The target was TsaE from Candidatus Firestonebacteria, a protein involved in making the tRNA modification threonylcarbamoyladenosine. Its site combined a strand and neighboring loops with a helical patch of hydrophobic and charged side chains.

Target sequence: MTILHKTNSQAETVKLGEVLGKTLKSGSIVALIGDLGAGKTYLTKGIVKGLGLKAAVRSPTFVIMNIYPGKMPVFHYDCYRLKDESEMEKLGYEEYFYGSGVTVIEWADRIPGIIPKTAVKVDFKIGKDNKREIRIRTNDKLQRTILRGLSI

Starting design, a 68-residue minibinder: DEEAERLQEIFNMKVDQFILLLERGEYEEAERAFEELKKLVSDEFWRIYERFFERIVRRYIRERRRRR

A model of the two together, with the target as the first chain:
């Protein structure tokens, strides 16, 4: 099942991320797919906030992964500069994906073979007038929880 | 809370500086920047991040060998 949500500002995208973040637990993986400037990092900022973490969130384009510390840390990847999945293997991604934190992956379509089927998948499309169309694909139980949090 | 966010911003900026120094091949300066990063976080957090940083360093060394 797919949630389609439209946002009209960066702040609304952060709020959607906050709602999503509150549903996540240890071992959750969120795969973000969308063009530059579509709101992936703003959604990630919301996720970090929804998990109760205070951090200066920015895309780790050069370092490939940032860690936002906490009891349940967030491992924030940006795969834009990666050549293929073998680079993720050399970076030891399994230690983080399958550890005790939440993983958020920007440009996840660069590493499709590594993204587990259980991942929350989020697709962004840029619309008119700073609007974003954000599609969230996950299991039915999590979808119901997200929709309740959006007060739709 | 605001202090934690400020410290994270400083840490993030110093990480970017470290990576830039690696890309430029300024390894002596990169090594000093790496030691500064360690001082900004707890030992527990550093143990997790240190292993990832070692892998990142190996990646940049491999990329420079290809470029000659």
């Amino acid at each position: 099942m797919t949630i389609l949500h439209k946002t009209n500002s960066q702040a609304e995208t952060v709020k959607l991320g906050e709602v999503l973040g509150k549903t996540l637990k240890s071992g959750s993986i969120v795969a973000l797919i969308g063009d530059l400037g579509a709101g992936k990092t703003y959604l990630t900022k919301g996720i970090v906030k929804g998990l109760g973490l205070k951090a200066a969130v920015r895309s780790p384009t050069f370092v490939i992964m940032n860690i936002y510390p906490g009891k349940m840390p967030v491992f924030h990847y940006d795969c834009y500069r990666l050549k293929d999945e073998s680079e993720m293997e050399k970076l030891g991604y399994e230690e983080y994906f399958y550890g005790s934190g939440v993983t958020v992956i920007e440009w996840a379509d660069r590493i499709p073979g590594i993204i587990p089927k259980t991942a929350v998948k989020v697709d962004f499309k840029i619309g008119k007038d700073n609007k974003r169309e954000i599609r969230i694909r996950t299991n039915d139980k999590l979808q119901r929880t997200i929709l309740r949090g959006l007060s739709i | 809370d605001e202090e934690a966010e400020r410290l994270q911003e400083i840490f993030n900026m110093k990480v970017d500086q470290f990576i830039l120094l690696l890309e430029r091949g300024e390894y002596e300066e990169a090594e000093r920047a790496f030691e500064e990063l360690k001082k900004l976080v707890s030992d527990e957090f550093w143990r997790i991040y240190e292993r990832f940083f070692e892998r990142i360093v190996r990646r940049y060394i491999r990329e420079r060998r290809r470029r000659r």

The binder's first helix lay along the target's loops from Lys54 to Val63. Its third helix crossed the target's strand from Met65 to Tyr68 and reached the helical patch of Glu87, Leu91, Glu95 and Tyr96. All structures and changes in binding described here were computed, and none was measured. Each variant was made from the best design so far, called the parent, and compared with it.

Mutating the binder's Asp1 to Met and Phe52 to Tyr gave a variant predicted to bind more tightly. In the third helix, Phe52 had rested against the target's Val63, Met65, Leu91 and Tyr96. Tyrosine kept most of that packing and added hydrogen bonds to the backbone of Val63 and Met65, which plausibly suited a hydrophobic patch edged by exposed backbone. At the terminus, Met1 gave up a salt bridge to the target's Lys54, and the binder's Glu2 took it over. Neither mutation was tested alone, and both were carried forward.

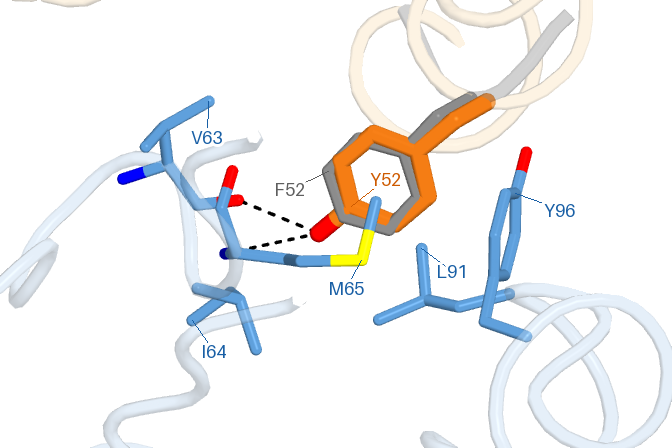
Phe52 to Tyr beside the target's Val63, Met65, Leu91 and Tyr96, with the old side chain gray, the new one orange and target residues blue. Throughout, dashed lines are the polar contacts of just the one model drawn; a bond that most other predictions lack is treated as absent in the text.

Glu23 to Lys, Ile48 to Leu and Arg59 to Phe were together also predicted to tighten binding. In the third helix, Phe59 traded a salt bridge with the target's Glu87 for packing against Ile64, Glu87 and Leu91. Leu48 settled onto the target's Ile67, which isoleucine had only grazed. In the first helix, Lys23 replaced a salt bridge to the target's Arg81 with a pairing of like charges. The added packing may have outweighed the lost ion pairs, and all three mutations entered the parent.

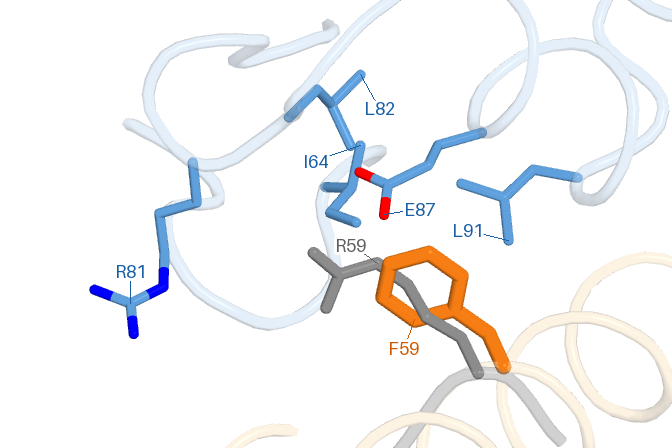
Arg59 to Phe, with the target's Ile64, Glu87 and Leu91.

With Phe59 changed to Ile, the binder was predicted to bind more weakly. Isoleucine touched the target's Lys90 and Leu91 but no longer reached Ile64 or Glu87, and the binder's Tyr60 lost its hydrogen bond to the backbone of the target's Phe62. Hydrophobicity alone seemed insufficient here, as the short, branched side chain covered the patch less well than a ring. Phe59 stayed.

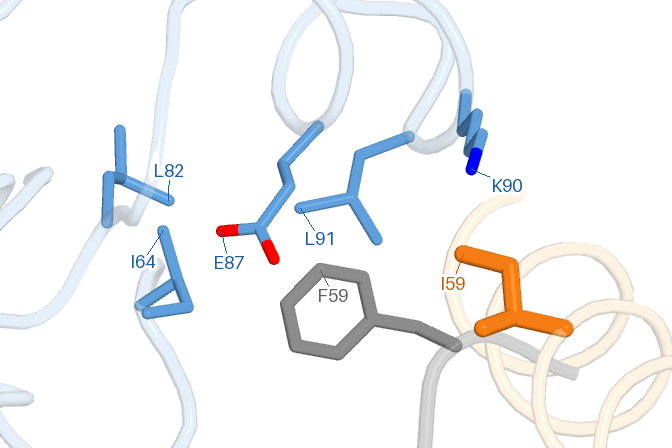
Phe59 to Ile, with the target's Ile64, Glu87, Lys90 and Leu91.

A variant combining Gln8 to Tyr, Arg51 to Thr and Phe59 to Gln was predicted to bind far more weakly and was dropped. It could not be placed on the target with confidence, so its contacts were unknown. In the parent, Gln8 in the first helix had packed against the target's Ala55 and Tyr68 and hydrogen-bonded to the backbone of Ile67, while Arg51 had paired with the target's Glu95. Losing the Phe59 ring again was a plausible contributor, though not an isolated one.

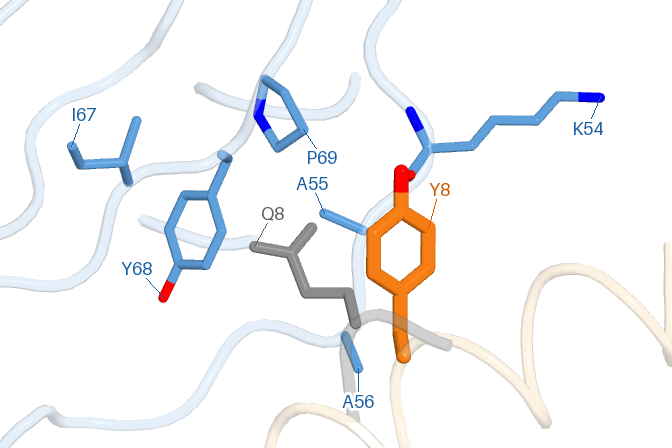
Gln8 to Tyr, laid onto the parent's pose, near the target's Ala55, Ile67 and Tyr68.

Predicted binding was also far weaker with Val15 to Tyr, Tyr49 to Gln and Tyr52 to Gln, again without a reliable pose. Val15 had sat against the target's Val63, Tyr49 along its Asn66 and Ile67, and Tyr52 on its hydrophobic patch. Glutamine can form hydrogen bonds but lacks a ring's broad packing surface, and a tyrosine at position 15 may have been too bulky. The causes could not be separated, and the parent was retained.

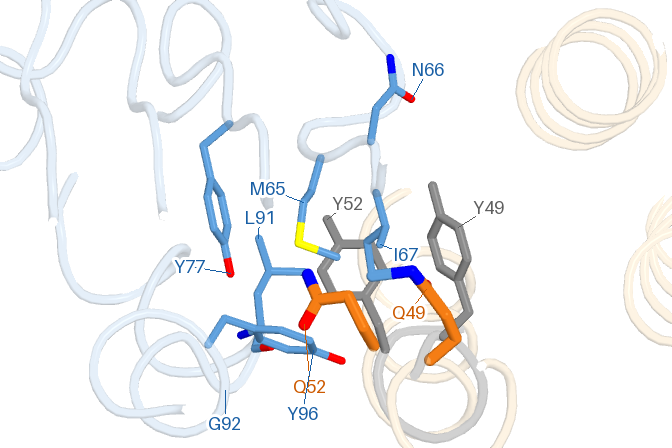
Tyr52 to Gln and Tyr49 to Gln, with the target's Met65, Asn66, Ile67, Leu91 and Tyr96.

Glu2 to Pro with Arg62 to Lys left predicted binding about the same. Proline removed the terminal loop's salt bridge to the target's Lys54. Late in the third helix, Arg62 had only brushed the target's Lys90, and lysine made no lasting contact. Both positions appeared peripheral, and neither mutation was kept.

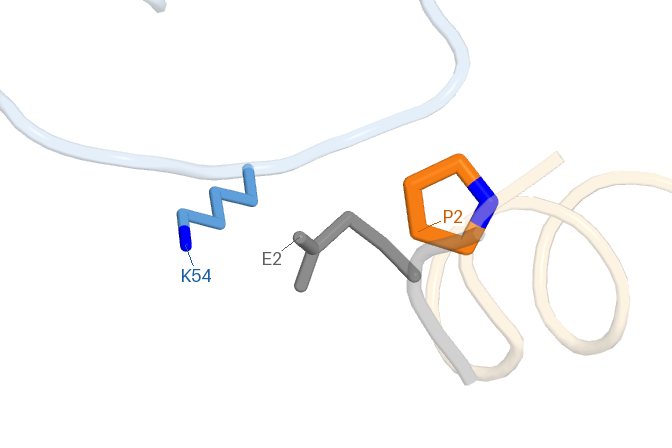
Glu2 to Pro, with the target's Lys54.

The combination of Gln8 to Val, Tyr49 to Gly and Ile56 to Leu was predicted to bind about as tightly as the parent. Val8 touched the target's Ala56 in place of glutamine's contacts, and Gly49 gave up the packing and hydrogen bond along the target's strand. In the third helix, Leu56 met the target's Val63 where isoleucine had met Leu91, and the binder's Leu20 gained contact with the target's Phe62. Either Gln8 and Tyr49 contributed less than their contacts suggested, or gains elsewhere offset their loss. The variant was set aside.

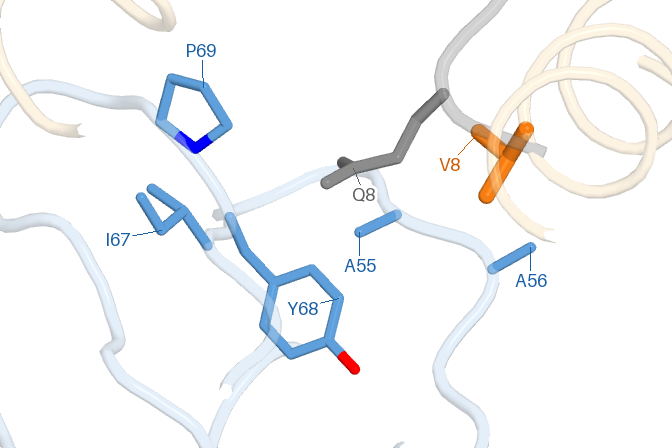
Gln8 to Val, with the target's Ala55, Ala56, Ile67 and Tyr68.

On its own, Arg51 to Thr made no appreciable difference to predicted binding and was not adopted. This third-helix position exchanged its salt bridge with the target's Glu95 for a hydrogen bond to the same residue. The charge thus seemed dispensable, which pointed to position 8 or 59 as the likelier source of the earlier loss involving Thr51.

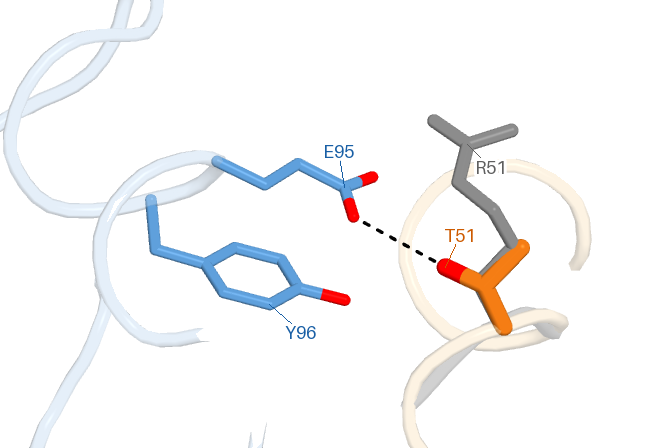
Arg51 to Thr, with the target's Glu95 and Tyr96.

When Glu5 to Arg, Arg55 to Glu and Tyr60 to Met were combined, the design was predicted to bind far more weakly, and its pose was uncertain. Arg55 had lain over the target's Leu91 and Gly92 while pairing with Glu95, so glutamate could have introduced repulsion. Arg5 likewise put a positive charge where Glu5 had touched the target's Lys54. Met60 lacked the hydroxyl and ring with which tyrosine had engaged the target's Phe62. Any of these could have contributed, and none was kept.

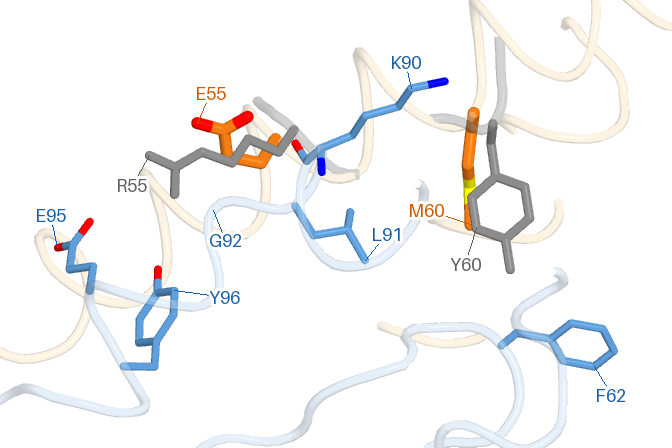
Arg55 to Glu and Tyr60 to Met, with the target's Phe62, Leu91, Gly92 and Glu95.

Arg55 to Phe alone was predicted to weaken binding greatly. The ring packed against the target's Ile64, Glu87, Lys90 and Leu91, but the contacts with Gly92 and Glu95 disappeared. The binder's Tyr52 lost its hold on the target's Tyr96 and Met65 backbone, and the binder's Ile19 left the target's Val63. Despite new contacts elsewhere, the interface seemed to need arginine's pairing of a long, packable chain with a charged tip. Arg55 remained.

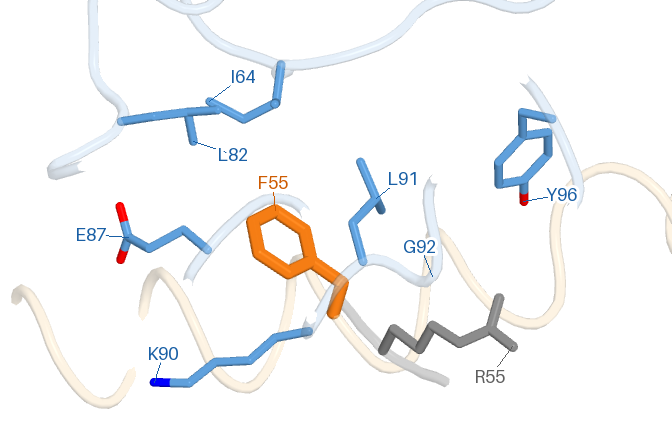
Arg55 to Phe, with the target's Ile64, Glu87, Lys90, Leu91 and Gly92.

The variant carrying Asn12 to Glu, Met13 to Asp and Ile56 to Leu was predicted to bind more tightly. In the first helix, Asn12 had made a backbone hydrogen bond with the target's Arg58, and Met13 had scarcely reached it. Both new acids formed salt bridges with that arginine, while the binder's Asp16 lost its own. Leu56 again moved from the target's Leu91 to Val63, and the binder's Leu20 again met the target's Phe62. Charge complementarity was a reasonable explanation, though the leucine may also have helped. All three were carried forward.

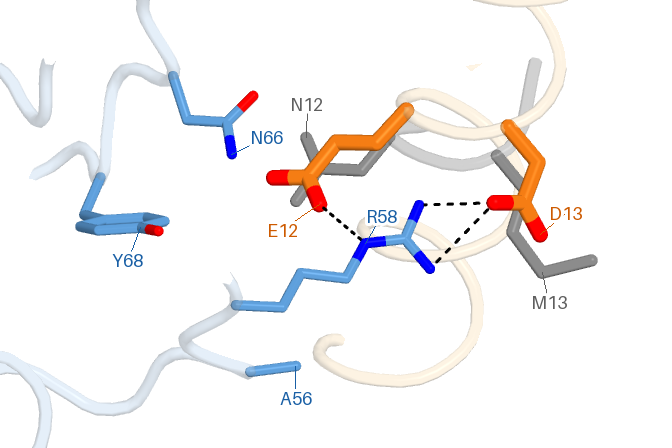
Asn12 to Glu and Met13 to Asp, with the target's Arg58 and Asn66.

Tighter binding was predicted for Trp46 to Phe, which joined the parent. Neither side chain at this third-helix position made steady contact with the target. The binder's Tyr49 regained a hydrogen bond to the target's Ile67 backbone, while its Glu9 and Tyr52 lost backbone hydrogen bonds with the target's Arg58 and Met65. These shifts did not explain the gain, which may have come from packing within the binder.

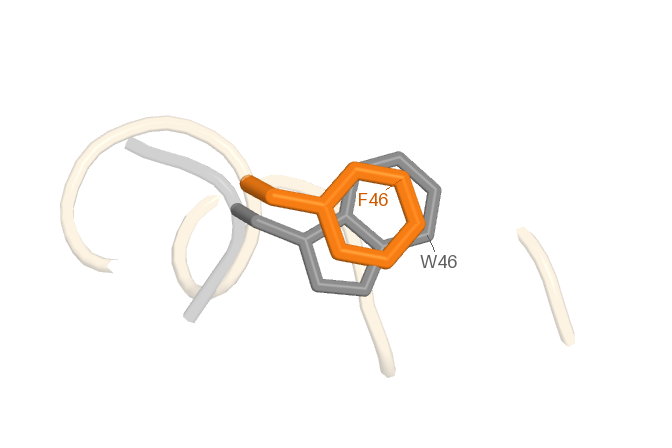
Trp46 to Phe, with no target residue close enough to be drawn.

Leu48 to Met, Tyr52 to Leu and Arg55 to Val produced a variant predicted to bind far more weakly, with no dependable pose. Leu48 had packed against the target's Ile67 and Pro69, a role methionine might have filled. The other mutations removed the ring and hydroxyl of Tyr52 and the reach and charge of Arg55. Given the result with Phe55, losing the arginine may have been enough. The variant was discarded.

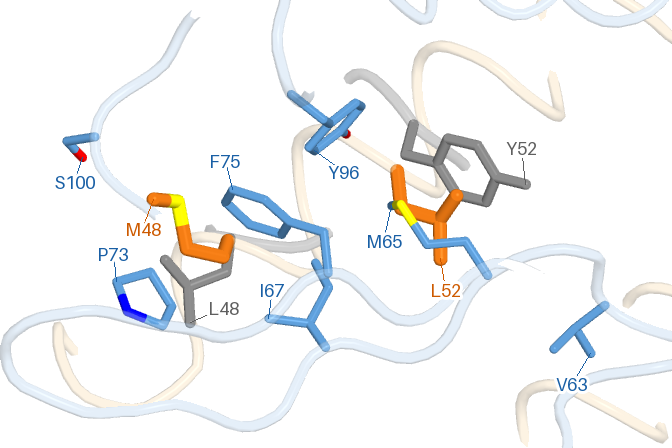
Tyr52 to Leu and Leu48 to Met, with the target's Val63, Met65, Ile67 and Tyr96.

A large loss of predicted binding also followed Glu12 to Phe, Tyr52 to Leu and Leu56 to Glu. Phe12 packed against the target's Arg58, Asn66 and Tyr68 but could not form a salt bridge. Leu52 kept contact with the target's Met65 but lost the hydrogen bond to Val63 and the packing on Leu91 and Tyr96. Glu56 placed a charge against the target's hydrophobic Leu91, which was probably costly. The blame could not be divided, and the parent stood.

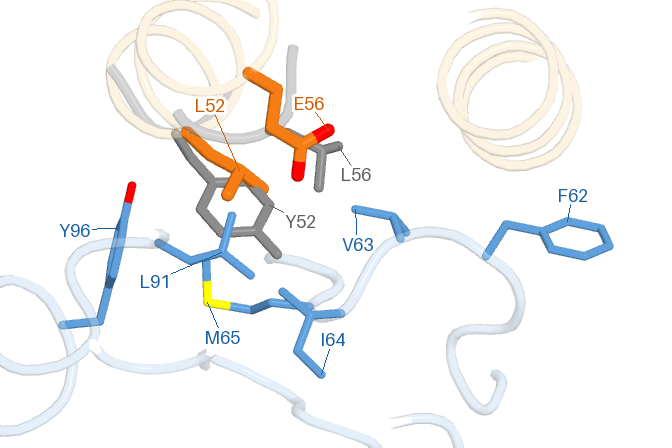
Tyr52 to Leu and Leu56 to Glu, with the target's Val63, Met65, Leu91 and Tyr96.

Changing Phe18 to Trp was predicted to make the binder bind more tightly, and the mutation was kept. Neither ring at this first-helix position touched the target consistently. The only contact gained was a restored backbone hydrogen bond between the binder's Glu9 and the target's Arg58. The larger ring may have steadied the helix, but the contacts left the cause open.

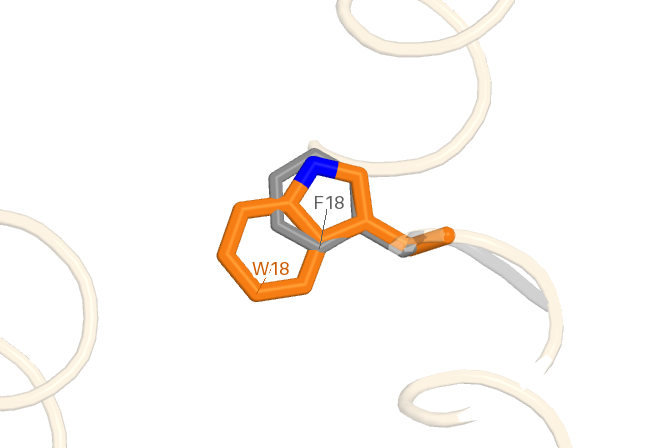
Phe18 to Trp, with no target residue near enough to be shown.

Ile19 to Met was predicted to bind far more weakly. From the first helix, isoleucine had packed against both Phe62 and Val63 of the target, whereas methionine touched only Phe62. A new backbone hydrogen bond between the binder's Tyr52 and the target's Tyr96 did not compensate. The branched shape apparently fitted this loop better than a flexible chain, and Ile19 was retained.

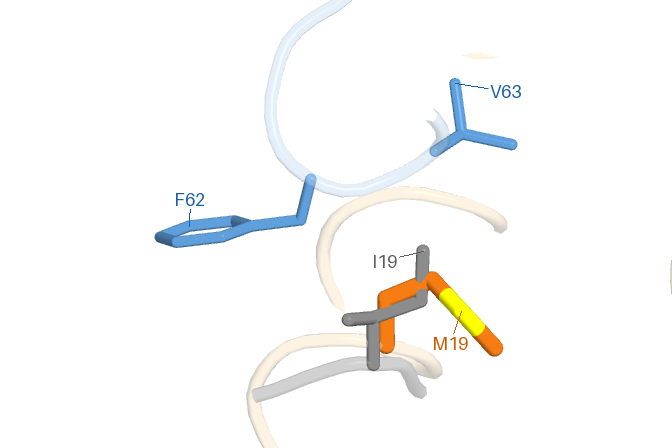
Ile19 to Met, with the target's Phe62 and Val63.

Predicted binding was essentially unchanged by Arg51 to Asn. The salt bridge to the target's Glu95 disappeared, and asparagine made only glancing contact with Glu95 and Tyr96. As with threonine, this suggested that the ion pair mattered little, perhaps because the binder's Arg55 engaged the same glutamate. The parent kept Arg51.

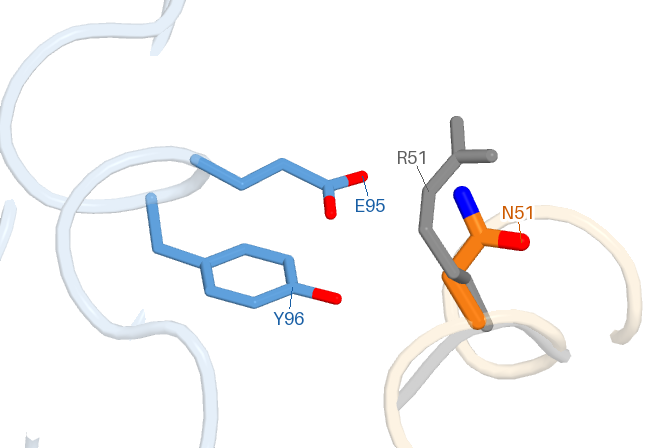
Arg51 to Asn, with the target's Glu95 and Tyr96.

Glu2 to Val was neutral for predicted binding and was not carried forward. In this parent, Glu2 no longer made steady contact with the target, and neither did valine. Like the proline variant, this fitted a loose terminus with little role in the interface.

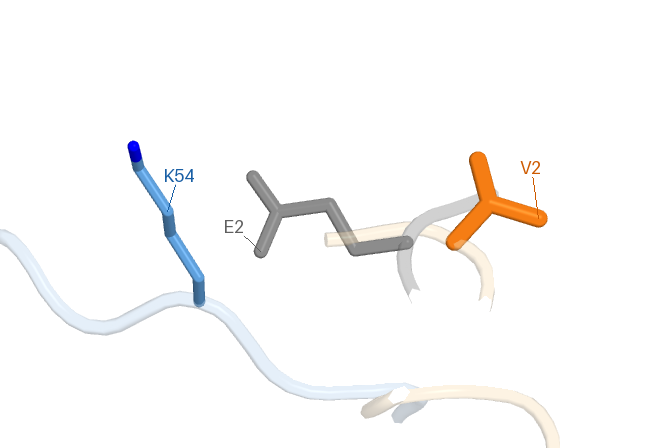
Glu2 to Val, with the target's Lys54.

With Lys23 changed to Arg, the design was predicted to bind much as before. Both long, basic side chains lay against the target's Phe62, so the swap probably preserved what this first-helix position offered. The binder's Leu20 lost contact with that ring and its Glu9 lost the hydrogen bond with the target's Arg58, at no evident cost. Lys23 stayed.

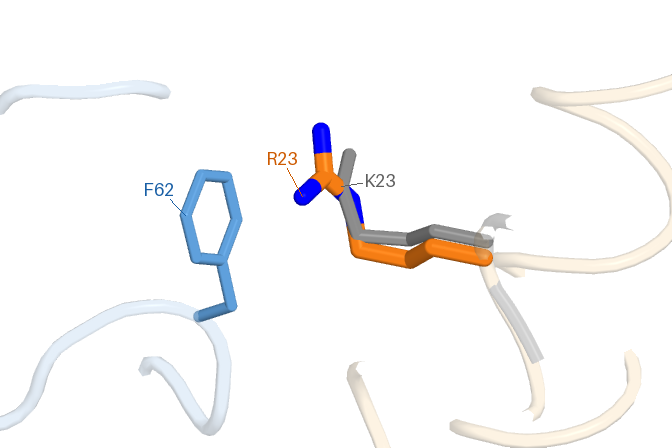
Lys23 to Arg, with the target's Phe62.

The best design overall was the one completed by Phe18 to Trp. It also carried Met1, Glu12, Asp13, Lys23, Phe46, Leu48, Tyr52, Leu56 and Phe59. It was predicted to bind far more tightly than the starting design, with a confidently modelled interface.

Final design: MEEAERLQEIFEDKVDQWILLLKRGEYEEAERAFEELKKLVSDEFFRLYERYFERLVRFYIRERRRRR

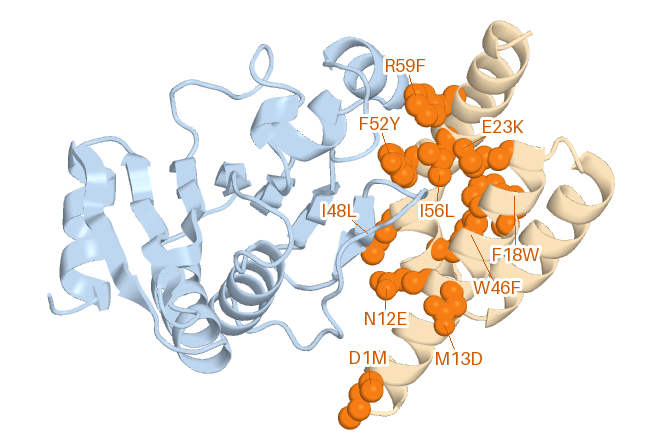
The final complex, with the target pale blue, the binder pale orange and the side chains that differ from the start as orange spheres.

The predictions favored a binder that closely covered the target's hydrophobic surface from Phe62 and Val63 across Met65 to Leu91 and Tyr96. The clearest preferences, each backed by a single mutation, were for branched Ile19 against the target's Phe62 and Val63, Arg55 reaching over Leu91 to Glu95, and aromatic Phe59 on the Glu87 and Leu91 patch. Combined mutations supported Tyr52 for both packing and backbone hydrogen bonding, hydrophobic residues at binder positions 48 and 56, and acids at 12 and 13 facing the target's Arg58. Away from the interface, Trp18 and Phe46 each improved predicted binding.

Binder positions 2, 51 and 62 tolerated the substitutions tried, and position 23 accepted either lysine or arginine. The predictions argued against methionine at 19, giving up the arginine at 55 or the ring at 59, and, less directly, a nonaromatic residue at 52 or an acid at 56.